# A nanobody against a bacterial HPt domain

The starting design is a nanobody that meets its target, a bacterial HPt domain-containing protein, with all three CDR loops.

Target: MLKGPPSESGRFRKRKPASDTGNKIRPINFERAITVFDGDETFLRKLLKDFLKNAEGQIQNIRQGISDKNPEIVWREAHSVKGSAMNLTANNLSDLAFELEKIGKSGILEGSAEVLEKLETAFYCLKTYVKDKFEEPKKRGADHENPDCR

Starting design: QVQLVESGGSLVQPGGSLRLSCAASGRTEDIERQGWFRQAPGKEREFVAAILVFGDLTNYADSAKGRFTLSRDNTKNTVYLQMNSLKPDDTAVYYCAASAGGRSLRKPGGLDYWGQGTQVTVSS

Numbering is sequential along each chain and follows no antibody scheme. All structures and outcomes here are model predictions, not experimental results.

In CDR1, binder Glu29, Glu32 and Arg33 meet target His79, Gly83 and Asn87. In CDR2, binder Leu52 and Leu57 lie against a hydrophobic patch around target Phe43 and Leu47, while binder Phe54 rests on target Ser84. In CDR3, binder residues 104 to 106 follow the target from Val36 to Asp38.

Every edit is made in the binder, starting from the parent sequence, meaning the best design so far.

## CDR2 and CDR1 against the target helices

Does leucine 52 to isoleucine make the binder–target association less stable?

Prediction: No, it becomes more stable. Leu52 contacts target Phe37, Phe43 and Leu47; Ile52 keeps Phe43 and Leu47 as the binder shifts. Branching nearer the backbone may suit this hydrophobic patch, though the contacts alone do not explain the gain. The edit is kept.

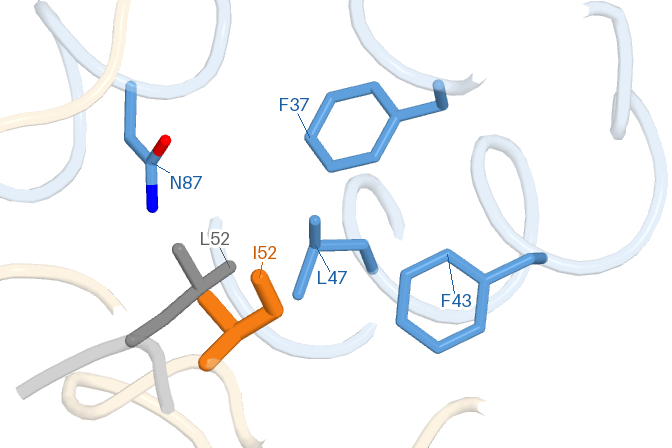
Leucine 52 to isoleucine near target Phe37, Phe43 and Leu47, with the old side chain gray, the new one orange and target residues blue. Only one of the repeated predictions is pictured each time, with dashes for its possible hydrogen bonds; the discussion ignores those that don't recur across predictions.

Would a design with glutamate 32 to asparagine and threonine 58 to alanine outcompete the parent sequence?

Prediction: Yes, plausibly it would. Position 32 loses its charge and trades target Gly83 for Asn87, while position 58 only grazes target Phe43 either way. A short amide may suit that uncharged surface, but neither edit is tested alone. Both are kept.

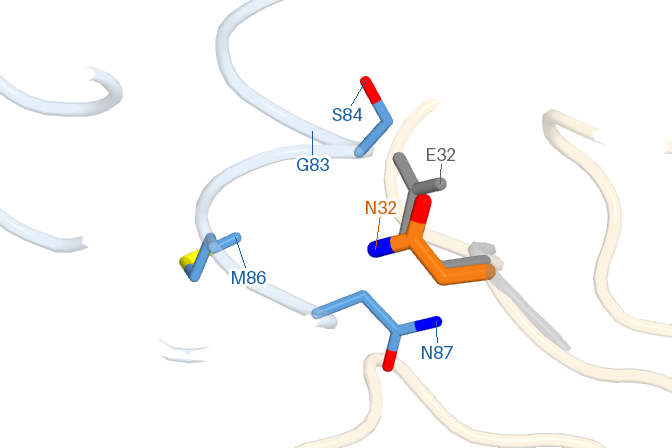
Glutamate 32 to asparagine near target Gly83 and Asn87.

Is a colleague right that glutamate 29 to threonine with asparagine 32 to glutamine weakens binding?

Prediction: No, binding is comparable. Thr29 makes a backbone hydrogen bond to target His79, which Glu29 rests against, and Gln32 reaches target Gly83 instead of Asn87. Binder Leu105 gains contact with target Phe37. The exchanges seem to balance, and the parent sequence stays.

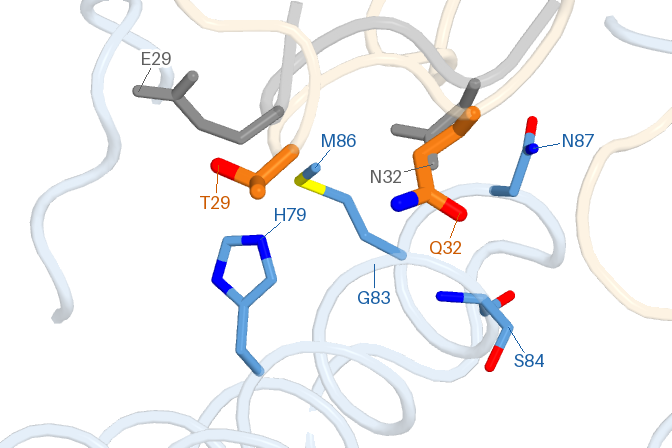
Glutamate 29 to threonine and asparagine 32 to glutamine near target His79, Gly83 and Asn87.

## CDR2 and the surface around target Leu47

What is the effect of phenylalanine 54 to leucine on binding?

Prediction: Unfavourable, binding suffers. In the parent sequence, the ring spans target Leu47, Phe51, Ser84, Asn87 and Leu88. Leucine retains only Ser84, suggesting it is too small to bridge these helices. The edit is dropped.

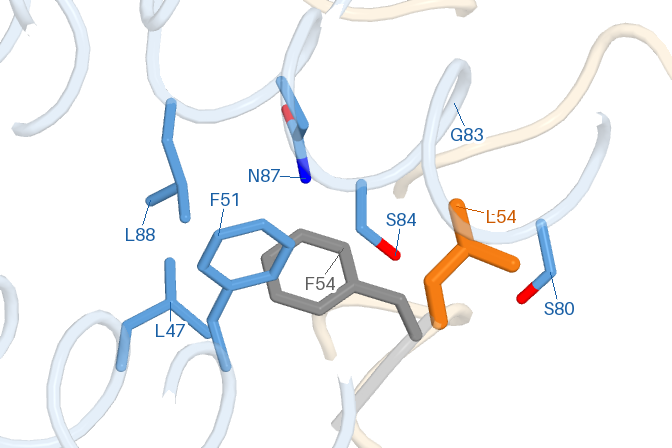
Phenylalanine 54 to leucine among target Leu47, Phe51, Ser84, Asn87 and Leu88.

Does glutamate 29 to proline with phenylalanine 54 to methionine reduce affinity?

Prediction: Yes, it reduces it. Methionine keeps the ring's contacts except target Asn87, while Pro29 loosens the contact with target His79. A flexible chain may replace a flat ring poorly, or proline may strain CDR1. Neither edit is kept.

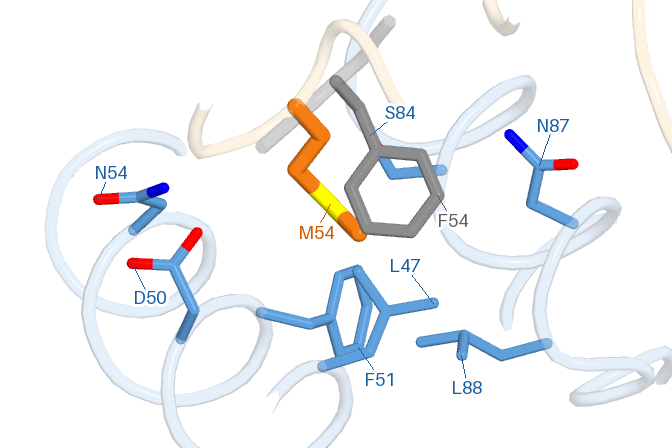
Phenylalanine 54 to methionine among target Leu47, Phe51, Ser84 and Leu88.

Does leucine 57 to proline destabilise the association?

Prediction: Yes, severely, and the binder can no longer be placed with confidence. Leu57 lies against target Phe43, Lys46 and Leu47. Proline restricts the backbone and removes its amide hydrogen, so it may distort CDR2. The edit is dropped.

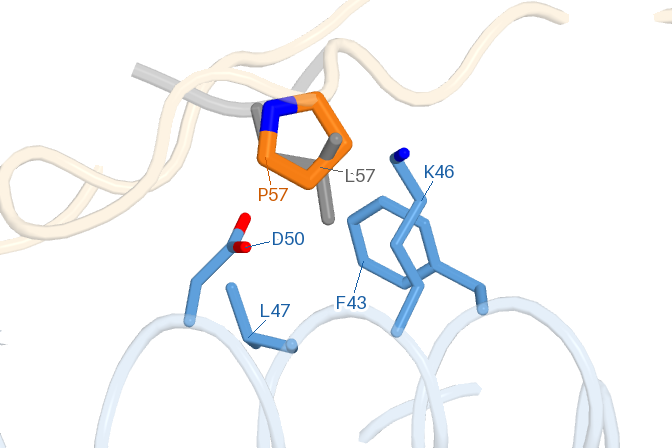
Leucine 57 to proline near target Phe43, Lys46 and Leu47.

Would glycine 55 to serine let the binder outcompete the parent sequence?

Prediction: Yes, plausibly. Glycine brushes target Asp50, and serine brushes Leu47 as well. Binder Leu105 gains target Phe37, while binder Phe54 loses target Leu47 and Asn87. A hydroxyl suits an acidic neighbour, but these contacts do not clearly explain the improvement. Serine is kept.

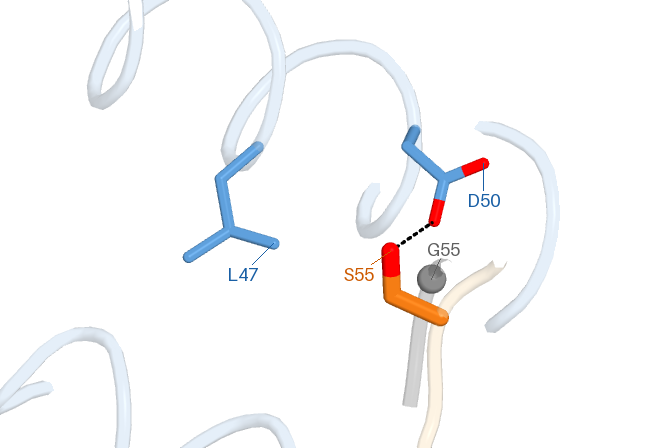
Glycine 55 to serine beside target Leu47 and Asp50.

Does leucine 57 to isoleucine bind more poorly, as a colleague thinks?

Prediction: No, binding is comparable. The binder shifts, and isoleucine keeps target Phe43, Lys46 and Leu47 while adding Asp50. Either hydrophobic shape appears acceptable here, and the parent sequence stays.

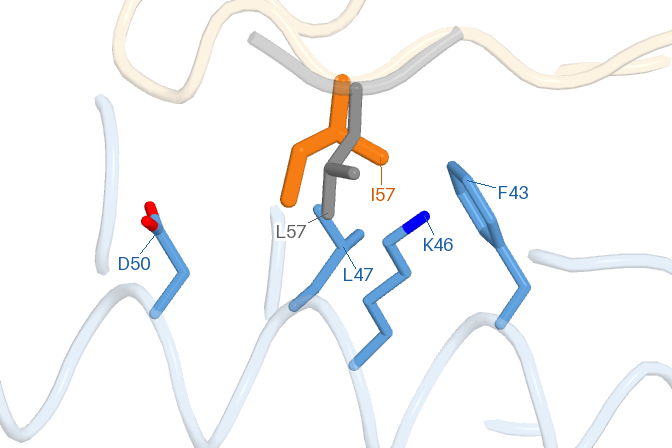
Leucine 57 to isoleucine near target Phe43, Lys46, Leu47 and Asp50, with the old binder laid onto the new pose.

## CDR3 and its neighbouring loops

How do asparagine 32 to serine, arginine 33 to alanine, arginine 106 to lysine and lysine 107 to arginine together affect binding?

Prediction: Unfavourably. Lys106 and Arg107 form salt bridges with target Asp40 and Asp38 respectively. However, binder positions 32 and 33 lose their hydrogen bonds to target Asn87, and 104 and 106 lose theirs to Asp38. The new charge pairs apparently fail to compensate. None of the edits is kept.

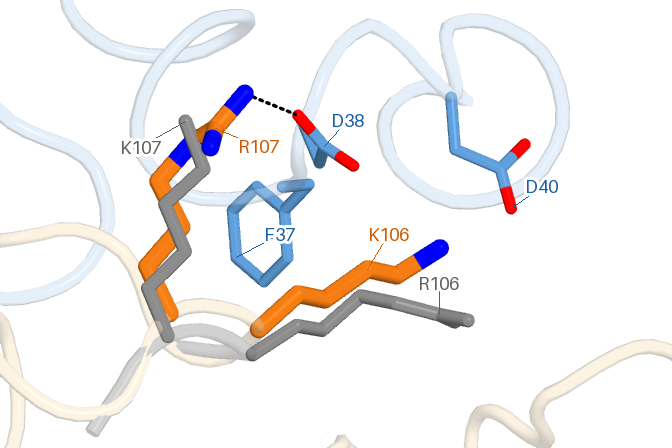
Arginine 106 to lysine and lysine 107 to arginine near target Asp38 and Asp40.

Does glycine 102 to valine reduce affinity?

Prediction: No, it raises it. Glycine only skims target Arg32 and Val36. Valine nestles against target Val36 and Met86, and its backbone hydrogen-bonds to target Arg32. Binder Asp30 also gains a salt bridge with target Lys82. Covering hydrophobic surface probably helps, and valine is kept.

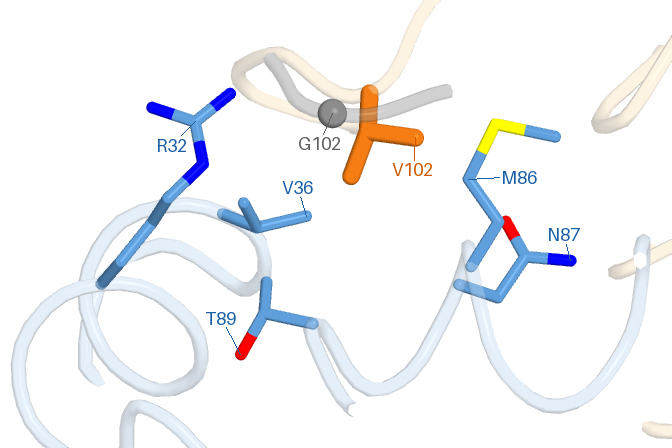
Glycine 102 to valine among target Arg32, Val36 and Met86.

Does isoleucine 52 to aspartate with arginine 106 to phenylalanine make the association less stable?

Prediction: Yes, far less, with no reliable binding pose. Ile52 sits against target Phe37, Phe43, Leu47 and Asn87, where burying a charge should be costly. Replacing Arg106 also removes a positive charge beside target Asp38. Either could be responsible, and both are dropped.

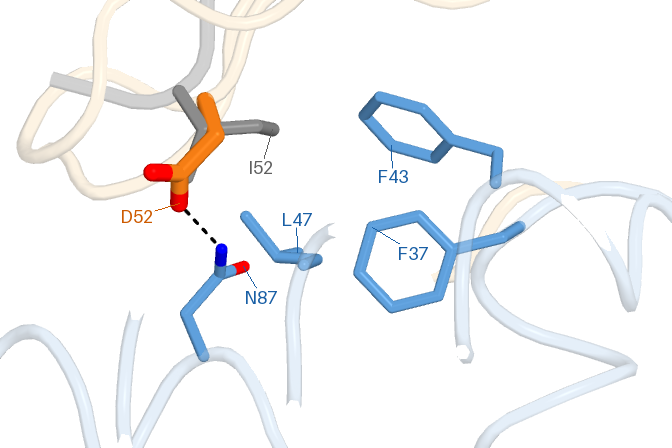
Isoleucine 52 to aspartate near target Phe37, Phe43 and Leu47.

Would alanine 58 to isoleucine with lysine 107 to histidine outcompete the parent sequence?

Prediction: Plausibly not; they look evenly matched. Before and after, position 58 only grazes target Phe43 and position 107 only grazes target Asp38. Both seem peripheral, and the parent sequence stays.

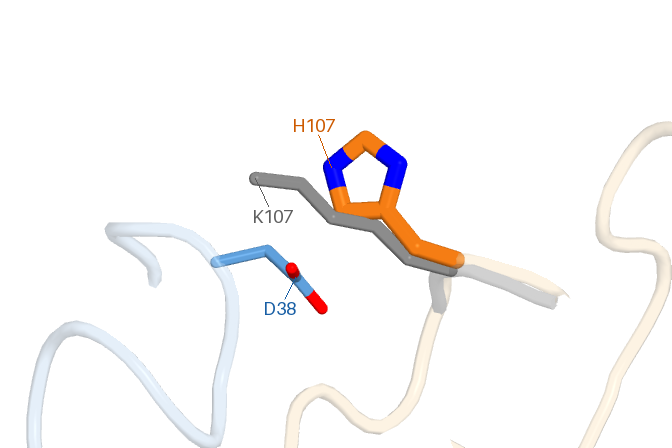
Lysine 107 to histidine near target Asp38, with the old binder laid onto the new pose.

## Across the three binding loops

A colleague expects poorer binding from arginine 33 to serine, phenylalanine 54 to aspartate, leucine 57 to phenylalanine and leucine 105 to methionine together. Is that so?

Prediction: Yes, far poorer, and no dependable pose emerges. The edits disturb Arg33's hydrogen bond to target Asn87, Leu57's contact with the hydrophobic patch and Leu105's with target Phe37. They also put a charge in place of the ring, which by now lies along target His79, Ser80, Gly83 and Ser84. The blame cannot be divided, and all are dropped.

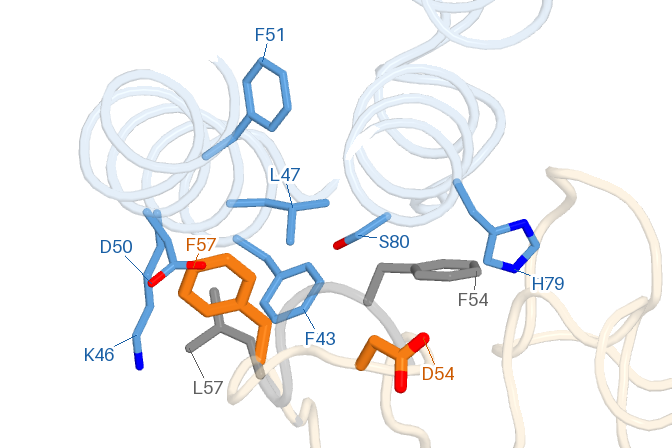
Leucine 57 to phenylalanine and phenylalanine 54 to aspartate near target Phe43, Leu47, His79 and Ser80, with the variant laid onto the earlier pose.

What is the combined effect of phenylalanine 54 to histidine, serine 55 to histidine, asparagine 59 to tryptophan and serine 104 to arginine?

Prediction: Binding suffers. His55 reaches widely, hydrogen-bonding to target Leu47, Asp50 and Ser84, and Trp59 adds target Phe37. But His54 loses target His79, and Arg104 trades the hydrogen bond to target Asp38 for contact with Thr35. Binder Leu105 loses Phe37, and the Lys82 salt bridge disappears. Added bulk may displace better contacts. No edit is kept.

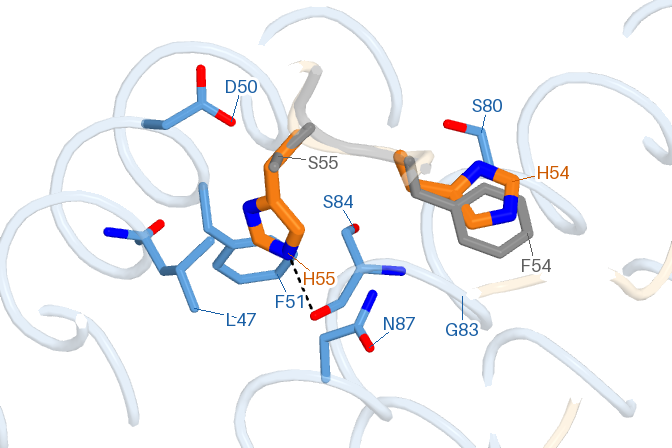
Phenylalanine 54 to histidine and serine 55 to histidine near target Leu47, Asp50 and Ser84.

Does arginine 103 to valine lower affinity?

Prediction: Yes, it lowers it. Both residues merely skim target Val36, and binder Asn32 even gains a hydrogen bond to target Asn87, so the contacts do not explain the loss. Arginine stays.

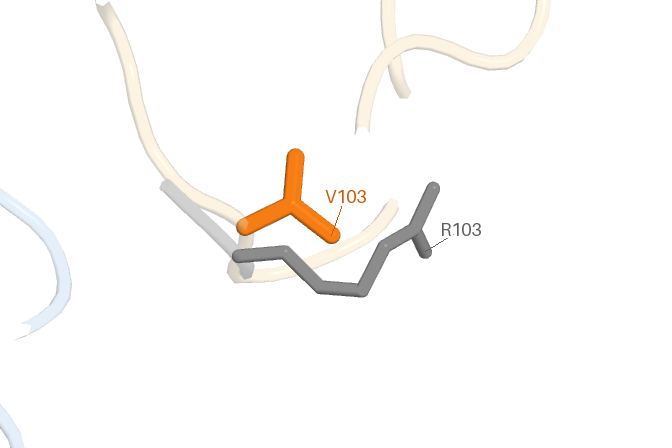
Arginine 103 to valine, with no target residue close enough to be drawn.

Do asparagine 32 to serine, leucine 57 to isoleucine, leucine 105 to phenylalanine and lysine 107 to arginine together destabilise the association?

Prediction: Yes, greatly. Ser32 hydrogen-bonds to target Asn87, and positions 57 and 107 keep their contacts. Phe105, however, loses leucine's contact with target Phe37 and its backbone hydrogen bonds to Val36 and Asp38. The binder shifts, losing hold of target His79 and Lys82. Position 105 is the likeliest cause, though it is not isolated. All are dropped.

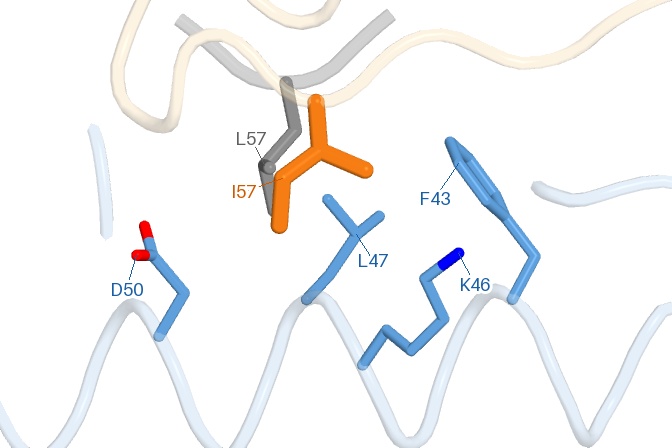
Leucine 57 to isoleucine near target Phe43, Lys46, Leu47 and Asp50.

Would arginine 33 to alanine, leucine 57 to alanine, alanine 100 to glycine and glycine 101 to isoleucine together outcompete the parent sequence?

Prediction: Yes, plausibly. Ala33 gives up the hydrogen bond to target Asn87, but the Gly100 backbone supplies one. Ile101 gains target Met86. Ala57 keeps only target Phe43 and Lys46, while binder Phe54 regains target Leu47 and Phe51. Binder Asp30 swaps target Lys82 for His79. Smaller side chains may let the loops reseat, and the edits are kept as a group.

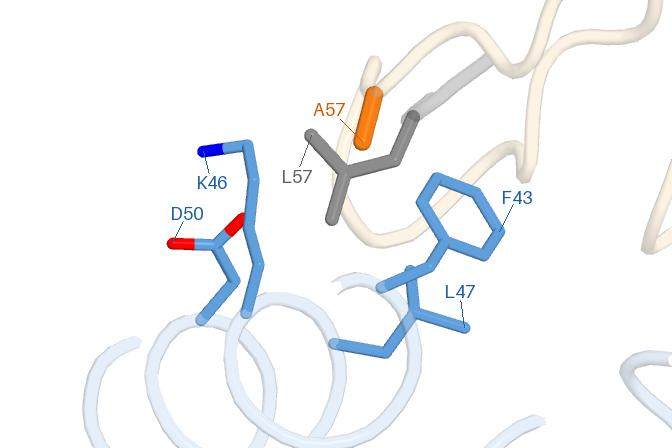
Leucine 57 to alanine near target Phe43, Lys46, Leu47 and Asp50.

Is a colleague right that glutamate 29 to serine, asparagine 32 to serine, isoleucine 101 to arginine and leucine 105 to phenylalanine together weaken binding?

Prediction: Yes, by a wide margin. Ser32 bonds to target Asn87, but Ser29 loses the hydrogen bond to target His79, and Arg101 leaves target Met86. Phe105 reaches target Phe37 and Phe43 yet forfeits its backbone bonds to Val36 and Asp38, with binder Ser104 taking over at Val36. CDR3 seems to slip out of register. None of the edits is kept.

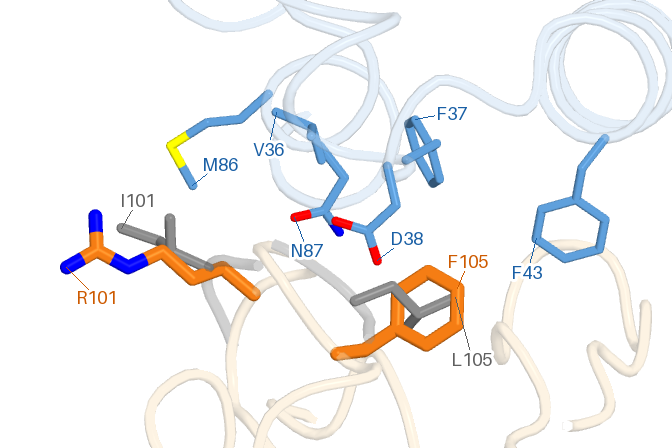
Leucine 105 to phenylalanine and isoleucine 101 to arginine near target Val36, Phe37, Asp38 and Met86.

## What the target wants from a binder

The best design carries Asn32, Ala33, Ile52, Ser55, Ala57, Ala58, Gly100, Ile101 and Val102. It is predicted to bind far better than the start, with a confidently modelled interface.

Final design: QVQLVESGGSLVQPGGSLRLSCAASGRTEDINAQGWFRQAPGKEREFVAAIIVFSDAANYADSAKGRFTLSRDNTKNTVYLQMNSLKPDDTAVYYCAASGIVRSLRKPGGLDYWGQGTQVTVSS

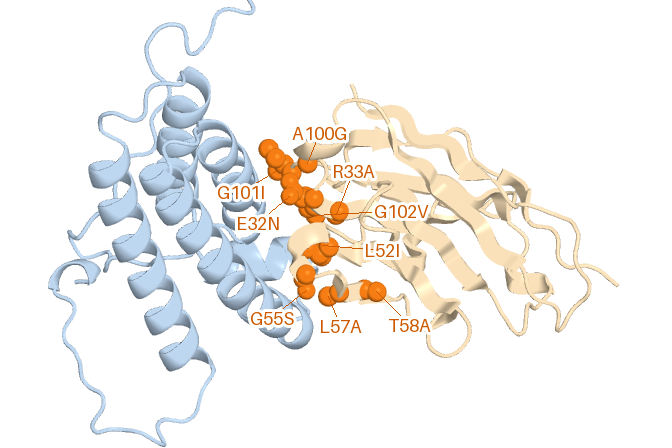
The final complex, with the target pale blue, the binder pale orange and side chains that differ from the start as orange spheres.

The predictions favour a hydrophobic centre in CDR2: isoleucine at binder position 52 against target Phe37, Phe43 and Leu47, and phenylalanine at 54 spanning target Leu47, Phe51, Ser84 and Leu88. Serine suits 55, where it ends up hydrogen-bonded to target Asp50, while 57 accepts leucine, isoleucine or, alongside other edits, alanine.

In CDR3, they favour branched hydrophobic side chains at 101 and 102, over target Met86 and Val36, with the better evidence for Val102. They also favour keeping Arg103, and the Ser104, Leu105 and Arg106 stretch that hydrogen-bonds to target Val36 and Asp38. CDR1 adds polar contacts to target His79.

The predictions argue against proline at 57, leucine at 54 and valine at 103. Less directly, since these come only with other edits, they argue against aspartate at 52 or 54, phenylalanine at 105, and new salt bridges or bulk gained at the expense of existing hydrogen bonds.